Mutating a minibinder against CGI121

The binder covers a surface of CGI121, a subunit of the EKC/KEOPS complex from Saccharomycetaceae, formed by two helical stretches and by loops near both ends of the chain. Nonpolar side chains lie there among polar and charged ones. All structures and outcomes here are computed, and none has been confirmed by experiment.

The target sequence is MQLPQFPGVNIEILLFQDVSNANDIRSKIAELPYAFIDARTICSVEQLMSAIYRVMIESKYNRLRTKSLHSEVLLALSPTSNIGEAFKKFGISDDTKNLIMIEINQDNDNSSLDKTVVNGEIVDFNDDNLQKNSDVNAIRKIYKIDQSVEFENISELSRATVNAIQLRGI

The starting binder, 65 residues long, is LEEAKRRVKERIEKHLGDDFEVDVKSVERVEKDGEDKYLVKADLTTVAFGPNPFVFHIEPLLPAN

Structure prediction before any mutation:
């Protein structure tokens, strides 16, 4: 699937629920051409797209800090510049039940994501389904959102994550 | 006031560079931790990759001085 915001780049995003093989995926993740994100850490389409846009900017200027666009997504999501922390906070664990699988392909329309890598149920990638899986307290802790701040809705949390992603170090 | 919006817009633009167009929607003066701050609502338009922009919504808290 091409996103109109990124002409010439094929980006596939799948949201899986009730995943049974997260440990197997983790054991071979270095060999897989995909980003895997624990869905507990993502509260909105906007949050994830904000990180992907950051990756595409860093790629455009030849400023990638990791070995691939896929690993760079995890770094871009993180409020800090520590690569290991980004993988730990946003990456899947052995007991991950809901995950997001991402493939970014430039100039290759014949490539497609192998969904058989994940044993789980594919659901629509949208805000409603993301909100069912997200852990608001974990997200607040990752992004260091003041504990006294009460969010009336997920849109407020989403803006806080986008703020952290795009305005790191301001 | 409009001067506060302009200062905030310039600060955000300096941080983000030319890959975004910044539209400051509102600025509210607040106090946090004994300091005056601006609570800002702004839209970031993704201008780096052609005519089909995505718009991101941010709400930063910035020093007022």
């Amino acid at each position: 699937m091409q996103l109109p915001q990124f002409p010439g780049v094929n980006i596939e995003i799948l949201l899986f629920q009730d995943v049974s093989n997260a440990n197997d995926i983790r054991s071979k993740i270095a060999e897989l051409p995909y980003a895997f994100i624990d869905a507990r850490t993502i509260c909105s389409v906007e949050q994830l797209m904000s990180a992907i846009y950051r990756v595409m900017i860093e790629s455009k200027y030849n400023r990638l800090r990791t070995k691939s666009l896929h690993s760079e997504v995890l770094l871009a999501l993180s409020p800090t510049s520590n690569i290991g922390e980004a993988f730990k906070k946003f990456g899947i664990s052995d007991d991950t039940k809901n995950l997001i699988m991402i493939e970014i392909n430039q100039d290759n329309d014949n490539s497609s994501l192998d969904k058989t890598v994940v044993n789980g149920e594919i659901v629509d990638f949208n805000d409603d389904n993301l909100q069912k899986n997200s852990d608001v307290n974990a997200i607040r802790k990752i992004y260091k959102i003041d504990q006294s701040v009460e969010f009336e809705n997920i849109s407020e949390l989403s803006r806080a994550t986008v703020n952290a992603i795009q305005l790191r170090g301001i | 006031l409009e001067e506060a919006k302009r200062r905030v817009k310039e600060r955000i633009e300096k941080h983000l560079g030319d890959d975004f167009e910044v539209d400051v929607k509102s600025v509210e003066r607040v106090e946090k931790d004994g300091e005056d701050k601006y609570l800002v609502k702004a839209d970031l338009t993704t201008v780096a990759f052609g005519p089909n922009p995505f718009v991101f919504h941010i709400e930063p808290l910035l020093p007022a001085n």

Every mutation is in the binder, and each variant is made from, and compared with, the best design so far.

Is predicted binding diminished in the variant with F to M at position 56? No, it is essentially undiminished. On the third strand, F56 lies against target E46, M49, S50, Y53 and V162. Methionine keeps S50 and V162 and reaches Q166, while binder F54 moves onto target Y53. A flexible nonpolar chain seems an adequate substitute, but the starting design stays.

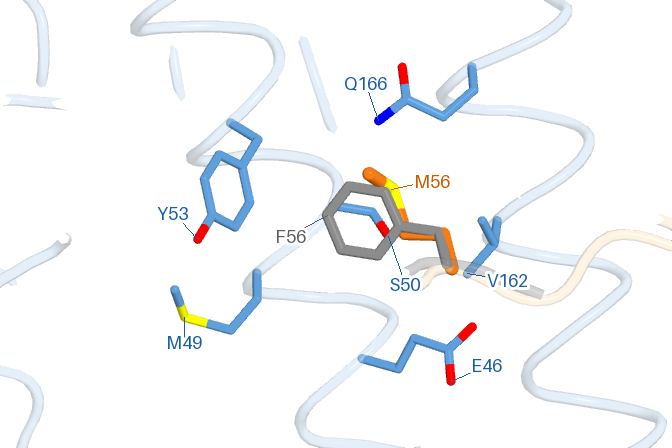
F to M at position 56 near target E46, M49, S50, Y53, V162 and Q166, with the old side chain gray, the new one orange and target residues blue. Dashes in these pictures mark polar contacts in a single prediction; the text counts only contacts that most of the models share.

Are R to F at position 11, A to I at position 48 and V to R at position 55 expected to increase affinity? No; a large decrease is expected, and the model cannot place the binder reliably. R11 and V55 only graze the target, whereas A48 sits against target Y53 and hydrogen-bonds to it through the backbone. Isoleucine may crowd that loop, though any of the mutations could be responsible.

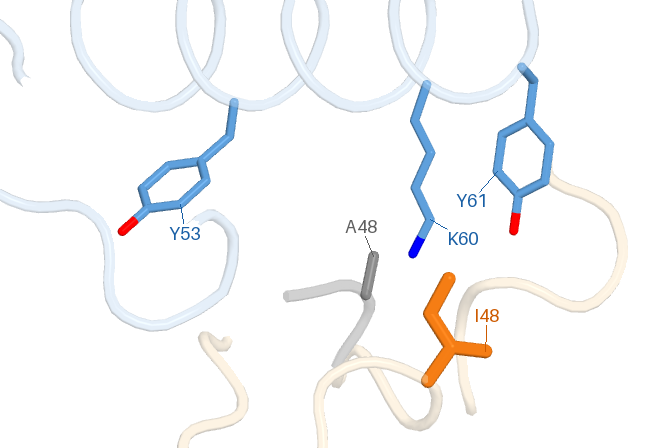
A to I at position 48, with target Y53, K60 and Y61.

Does A to S at position 48 reduce predicted affinity? No, affinity seems to increase greatly. Serine keeps the backbone hydrogen bond to target Y53 and gives up alanine's packing against it. A small polar side chain may suit this loop, but these contacts do not explain so large a gain. The variant becomes the best design so far.

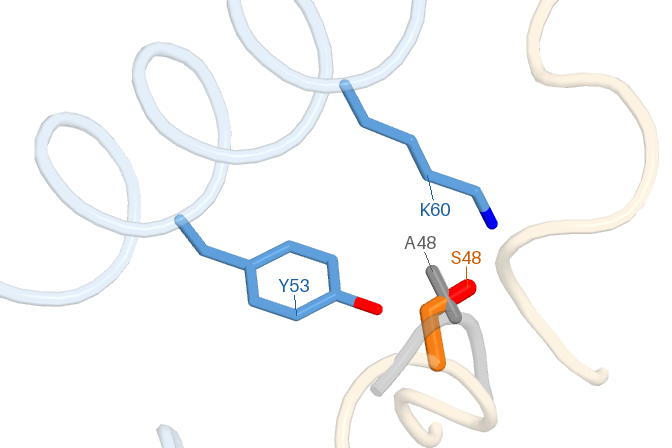
A to S at position 48, with target Y53 and K60.

Is predicted binding diminished with V to T at position 47, E to N at position 59 and A to V at position 64? No; it is enhanced. V47 hardly meets target Y53, while T47 forms a backbone hydrogen bond to it. N59 trades a salt bridge with target R159 for packing there and hydrogen bonds to target N163. Position 64 has no lasting contact either way. The new bonds plausibly help, although no mutation is tested alone, and all three are carried forward.

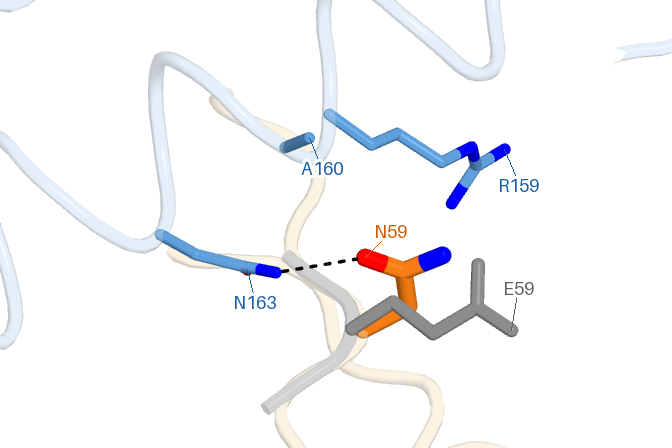
E to N at position 59, with target R159, A160 and N163.

Are F to A at position 20, F to Y at position 49 and I to P at position 58 expected to increase affinity? No; a steep decrease is expected, with no trustworthy binding position. F20 normally covers target Y53, I57 and Q166, F49 nestles among target F6, Y53, M56, I57 and K60, and I58 meets target V162 and N163. Losing a ring, adding a hydroxyl in a largely nonpolar site and putting proline in a strand could each hurt.

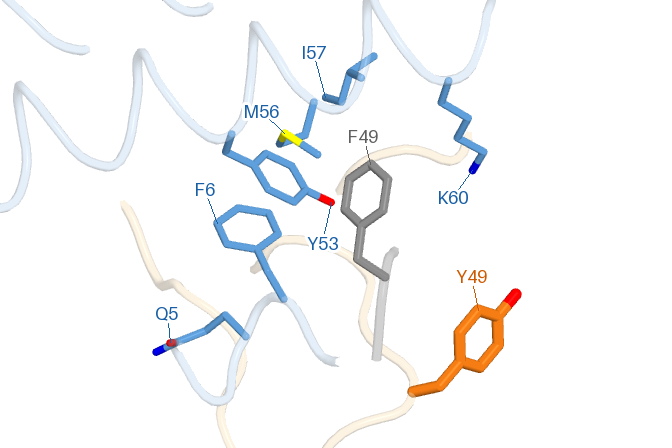
F to Y at position 49, laid onto the earlier design's pose, with target F6, Y53, M56, I57 and K60.

Do F to H at position 20, F to Y at position 49 and F to A at position 56 reduce predicted affinity? Yes, it seems to fall sharply, and the docking becomes uncertain. All three phenylalanines touch target Y53, so making two more polar and truncating the third probably strips its nonpolar surroundings.

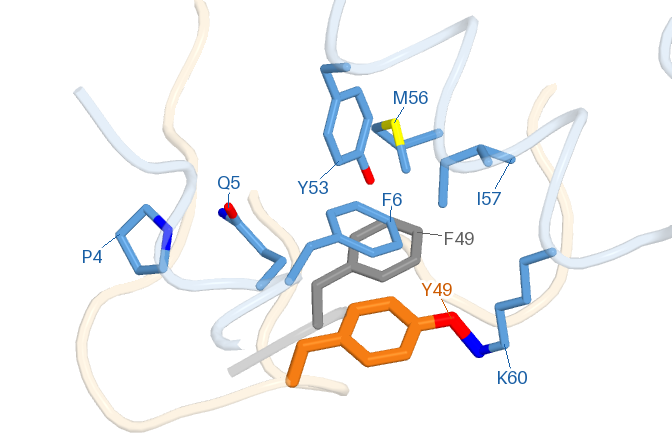
F to Y at position 49, with target F6, Y53, M56, I57 and K60.

Is predicted binding diminished with L to E at position 44, G to E at position 50 and F to H at position 56? Yes, greatly, and no dependable complex emerges. L44 rests on target Q166, G50 skims target Q5 and P7, and F56 covers target M49 and Y53. Charged or polar replacements may be costly to bury here, but their effects cannot be separated.

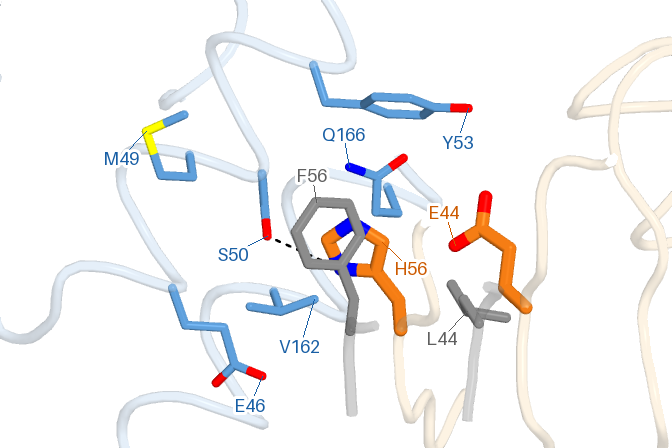
F to H at position 56 and L to E at position 44, with target E46, M49, Y53 and Q166.

Are T to P at position 46, F to L at position 54 and P to V at position 60 expected to increase affinity? No; a large decrease is expected. P46 still touches target Y53, but L54 keeps target M49 while losing Q5 and F6, and V60 shifts from target L167 to N163. Binder H15 also lets go of target L167, R168 and G169, suggesting that both edges of the interface loosen.

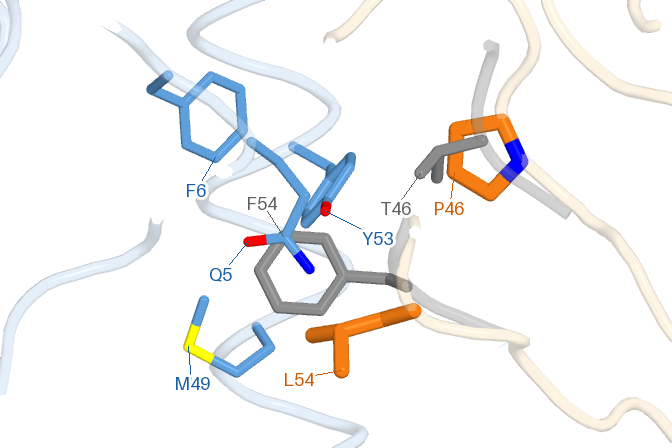
F to L at position 54 and T to P at position 46, with target Q5, F6, M49 and Y53.

Do R to K at position 11, L to R at position 16 and T to H at position 46 reduce predicted affinity? Yes, it seems to drop a long way. K11 settles onto target I170, and H46 moves from target Y53 to I57. In the helix, R16 replaces leucine's packing on target Q166 and L167 with hydrogen bonds to Q166, and brings positive charge near target R54. Repulsion may contribute, as may binder D19's lost contacts with target Y53 and K60.

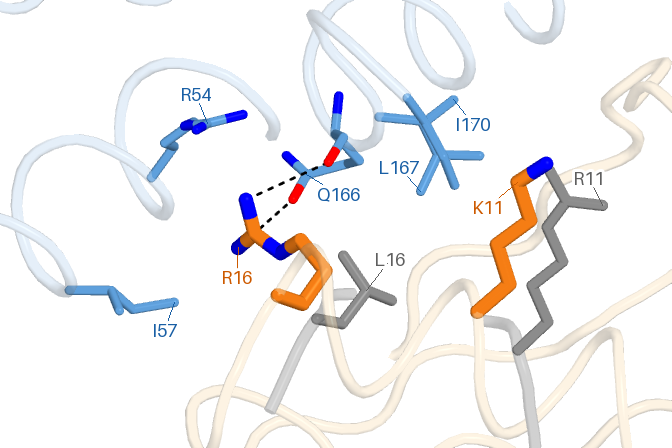
L to R at position 16 and R to K at position 11, with target R54, Q166, L167 and I170.

Is predicted binding diminished with F to I at position 20, T to V at position 46 and F to K at position 56? Yes, severely, leaving the binder's placement in doubt. All three original residues lean on target Y53. Lysine's charge, where a ring met target M49 and Y53, is a likely but unproven cause.

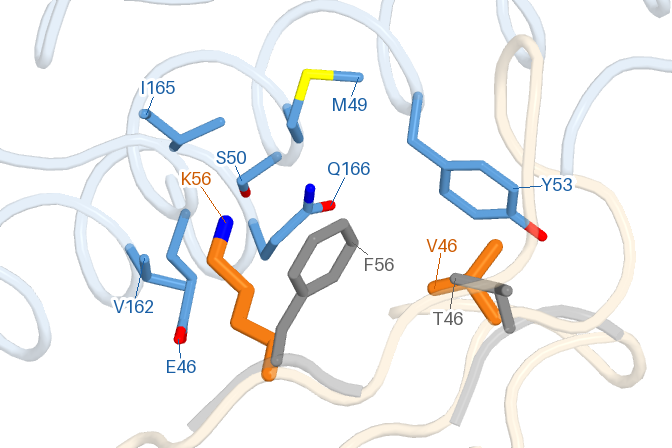
F to K at position 56 and T to V at position 46, laid onto the earlier design's pose, with target E46, M49, S50 and Y53.

Is I to T at position 58 expected to increase affinity? No; a decrease is expected. Isoleucine on this strand fits against target V162 and N163, whereas threonine touches L167 instead, and binder L16 loses target Q166. The smaller, more polar side chain probably covers the valine less well.

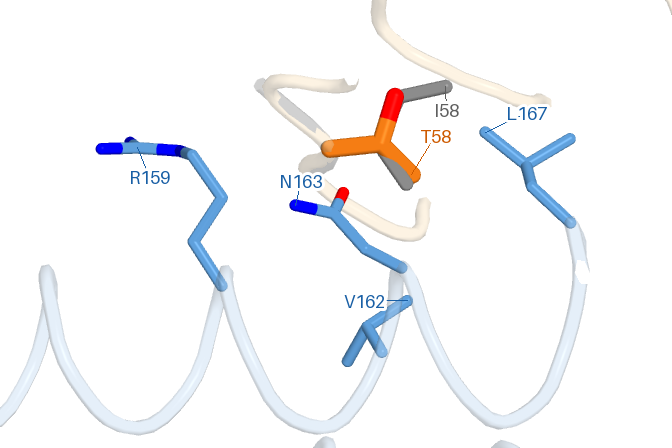
I to T at position 58, with target R159, V162, N163 and L167.

Do L to E at position 16, F to L at position 20 and F to V at position 49 reduce predicted affinity? Yes, it seems to decrease greatly, and the model settles on no convincing arrangement. Glutamate puts charge where leucine met target L167, and the other mutations remove rings from target Y53 and I57. Lost nonpolar contact is a plausible shared explanation.

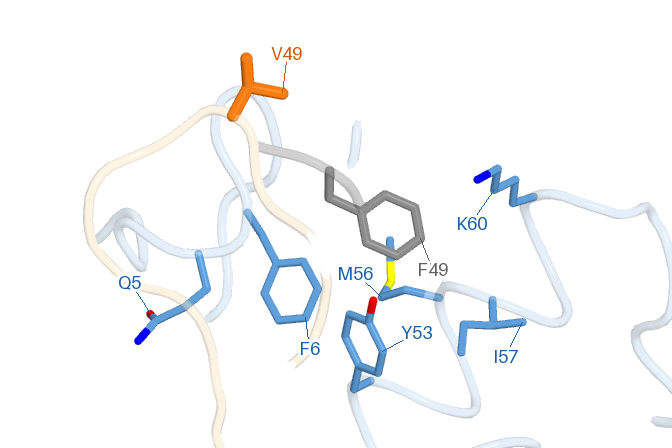
F to V at position 49, laid onto the earlier design's pose, with target F6, Y53, M56, I57 and K60.

Is predicted binding diminished with D to M at position 19? Yes, greatly diminished. This loop aspartate forms a salt bridge with target K60, a hydrogen bond to Y61 and a backbone hydrogen bond to Y53. Methionine makes none of these, lying against target Q5, F6 and I57, and binder T47 and S48 lose their bonds to target Y53 too. D19 appears to hold a polar network together.

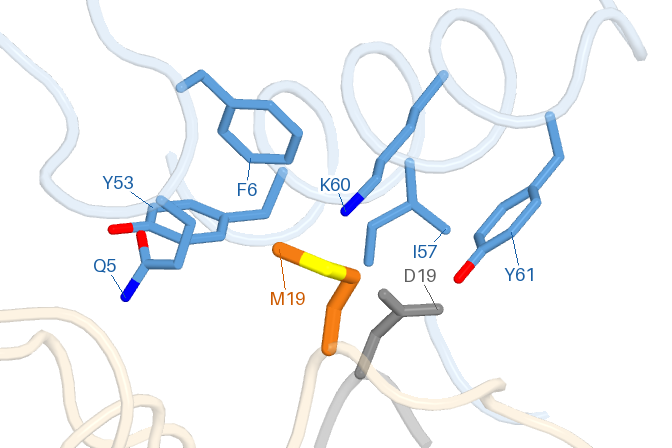
D to M at position 19, with target Q5, F6, Y53, I57, K60 and Y61.

Are G to E at position 50, N to F at position 59 and P to G at position 60 expected to increase affinity? No; a large decrease is expected. E50 finds no stable partner. F59 bonds to target R159 backbone to backbone but forfeits the hydrogen bonds to N163, and G60 leaves target L167. Binder D19 and T47 also lose their bonds to target Y53, so the disturbance seems to spread.

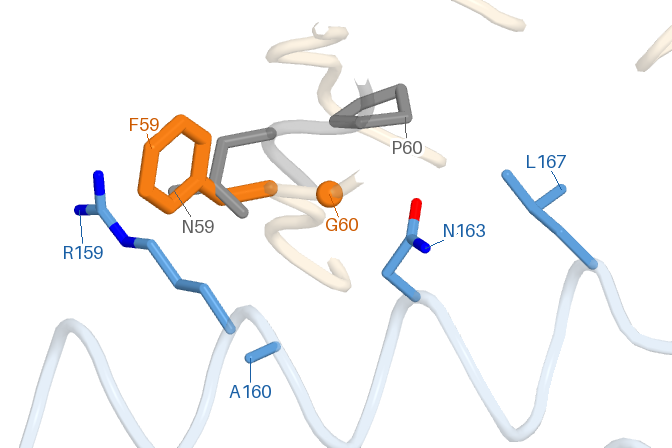
N to F at position 59 and P to G at position 60, with target R159, N163 and L167.

Does F to I at position 54 reduce predicted affinity? Yes, it seems to decrease steeply. The loop phenylalanine spans target Q5, F6 and M49, while isoleucine reaches only Q5. Since leucine also fell short of F6, the ring's reach probably matters beyond its nonpolar character.

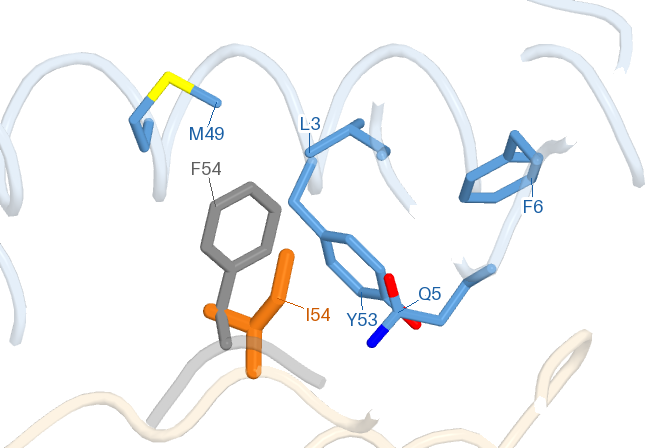
F to I at position 54, with target Q5, F6 and M49.

Is predicted binding diminished with F to P at position 49, F to L at position 56 and N to Y at position 59? Yes, heavily, and the bound position is unresolved. Rings are removed from beside target Y53, along with the amide that bonds to target N163. Methionine was tolerated at position 56, so leucine need not be the cause.

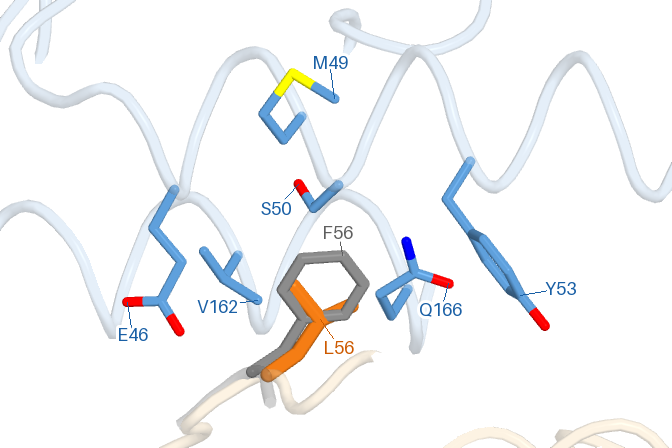
F to L at position 56, with target E46, M49, S50 and Y53.

Are F to Y at position 20, L to F at position 44 and N to H at position 52 expected to increase affinity? No; a large decrease is expected. Y20 hydrogen-bonds to target Q166 but leaves Y53, F44 stays on target Q166, and H52 touches target Q5 rather than P4. Binder T47 and S48 lose their bonds to target Y53, perhaps because the added bulk shifts the binder.

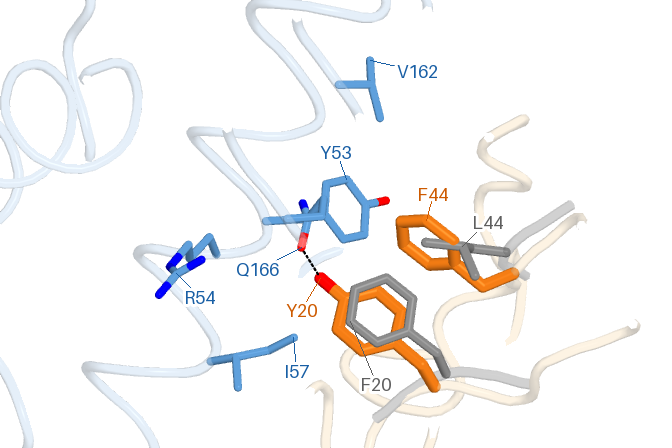
F to Y at position 20 and L to F at position 44, with target Y53, I57 and Q166.

The best design overall carries V to T at position 47, A to S at position 48, E to N at position 59 and A to V at position 64. It is predicted to bind far better than the starting design, with a confidently modelled interface.

Its sequence is LEEAKRRVKERIEKHLGDDFEVDVKSVERVEKDGEDKYLVKADLTTTSFGPNPFVFHINPLLPVN

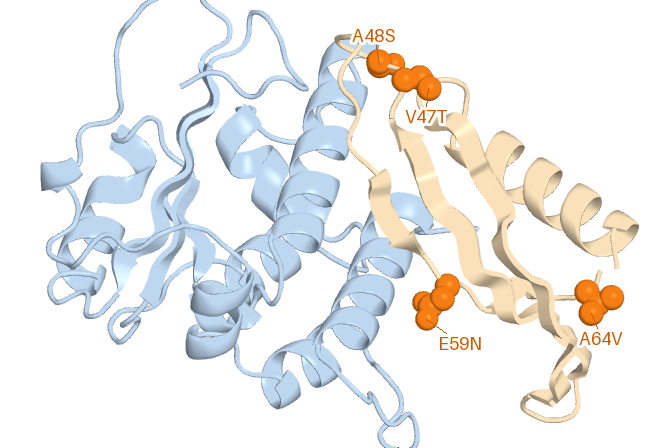
The final complex, with the target pale blue, the binder pale orange and side chains that differ from the start as orange spheres.

The predictions favor a binder built around target Y53, with nonpolar packing from binder F20, F49 and F56 and backbone hydrogen bonds from D19, T47 and S48. They favor aspartate at position 19 and serine at position 48, both bonding to target K60 in the final model, a phenylalanine at 54 for target F6 and M49, and isoleucine at 58 for target V162. Position 56 also accepts methionine. Support for F20, F49, L16 against target L167, and N59 against target N163 is less direct, since they change only alongside other mutations. The predictions advise against replacing D19 with methionine, shrinking F54 or making I58 smaller and polar and, more tentatively, against putting charge at positions 16, 44 or 56.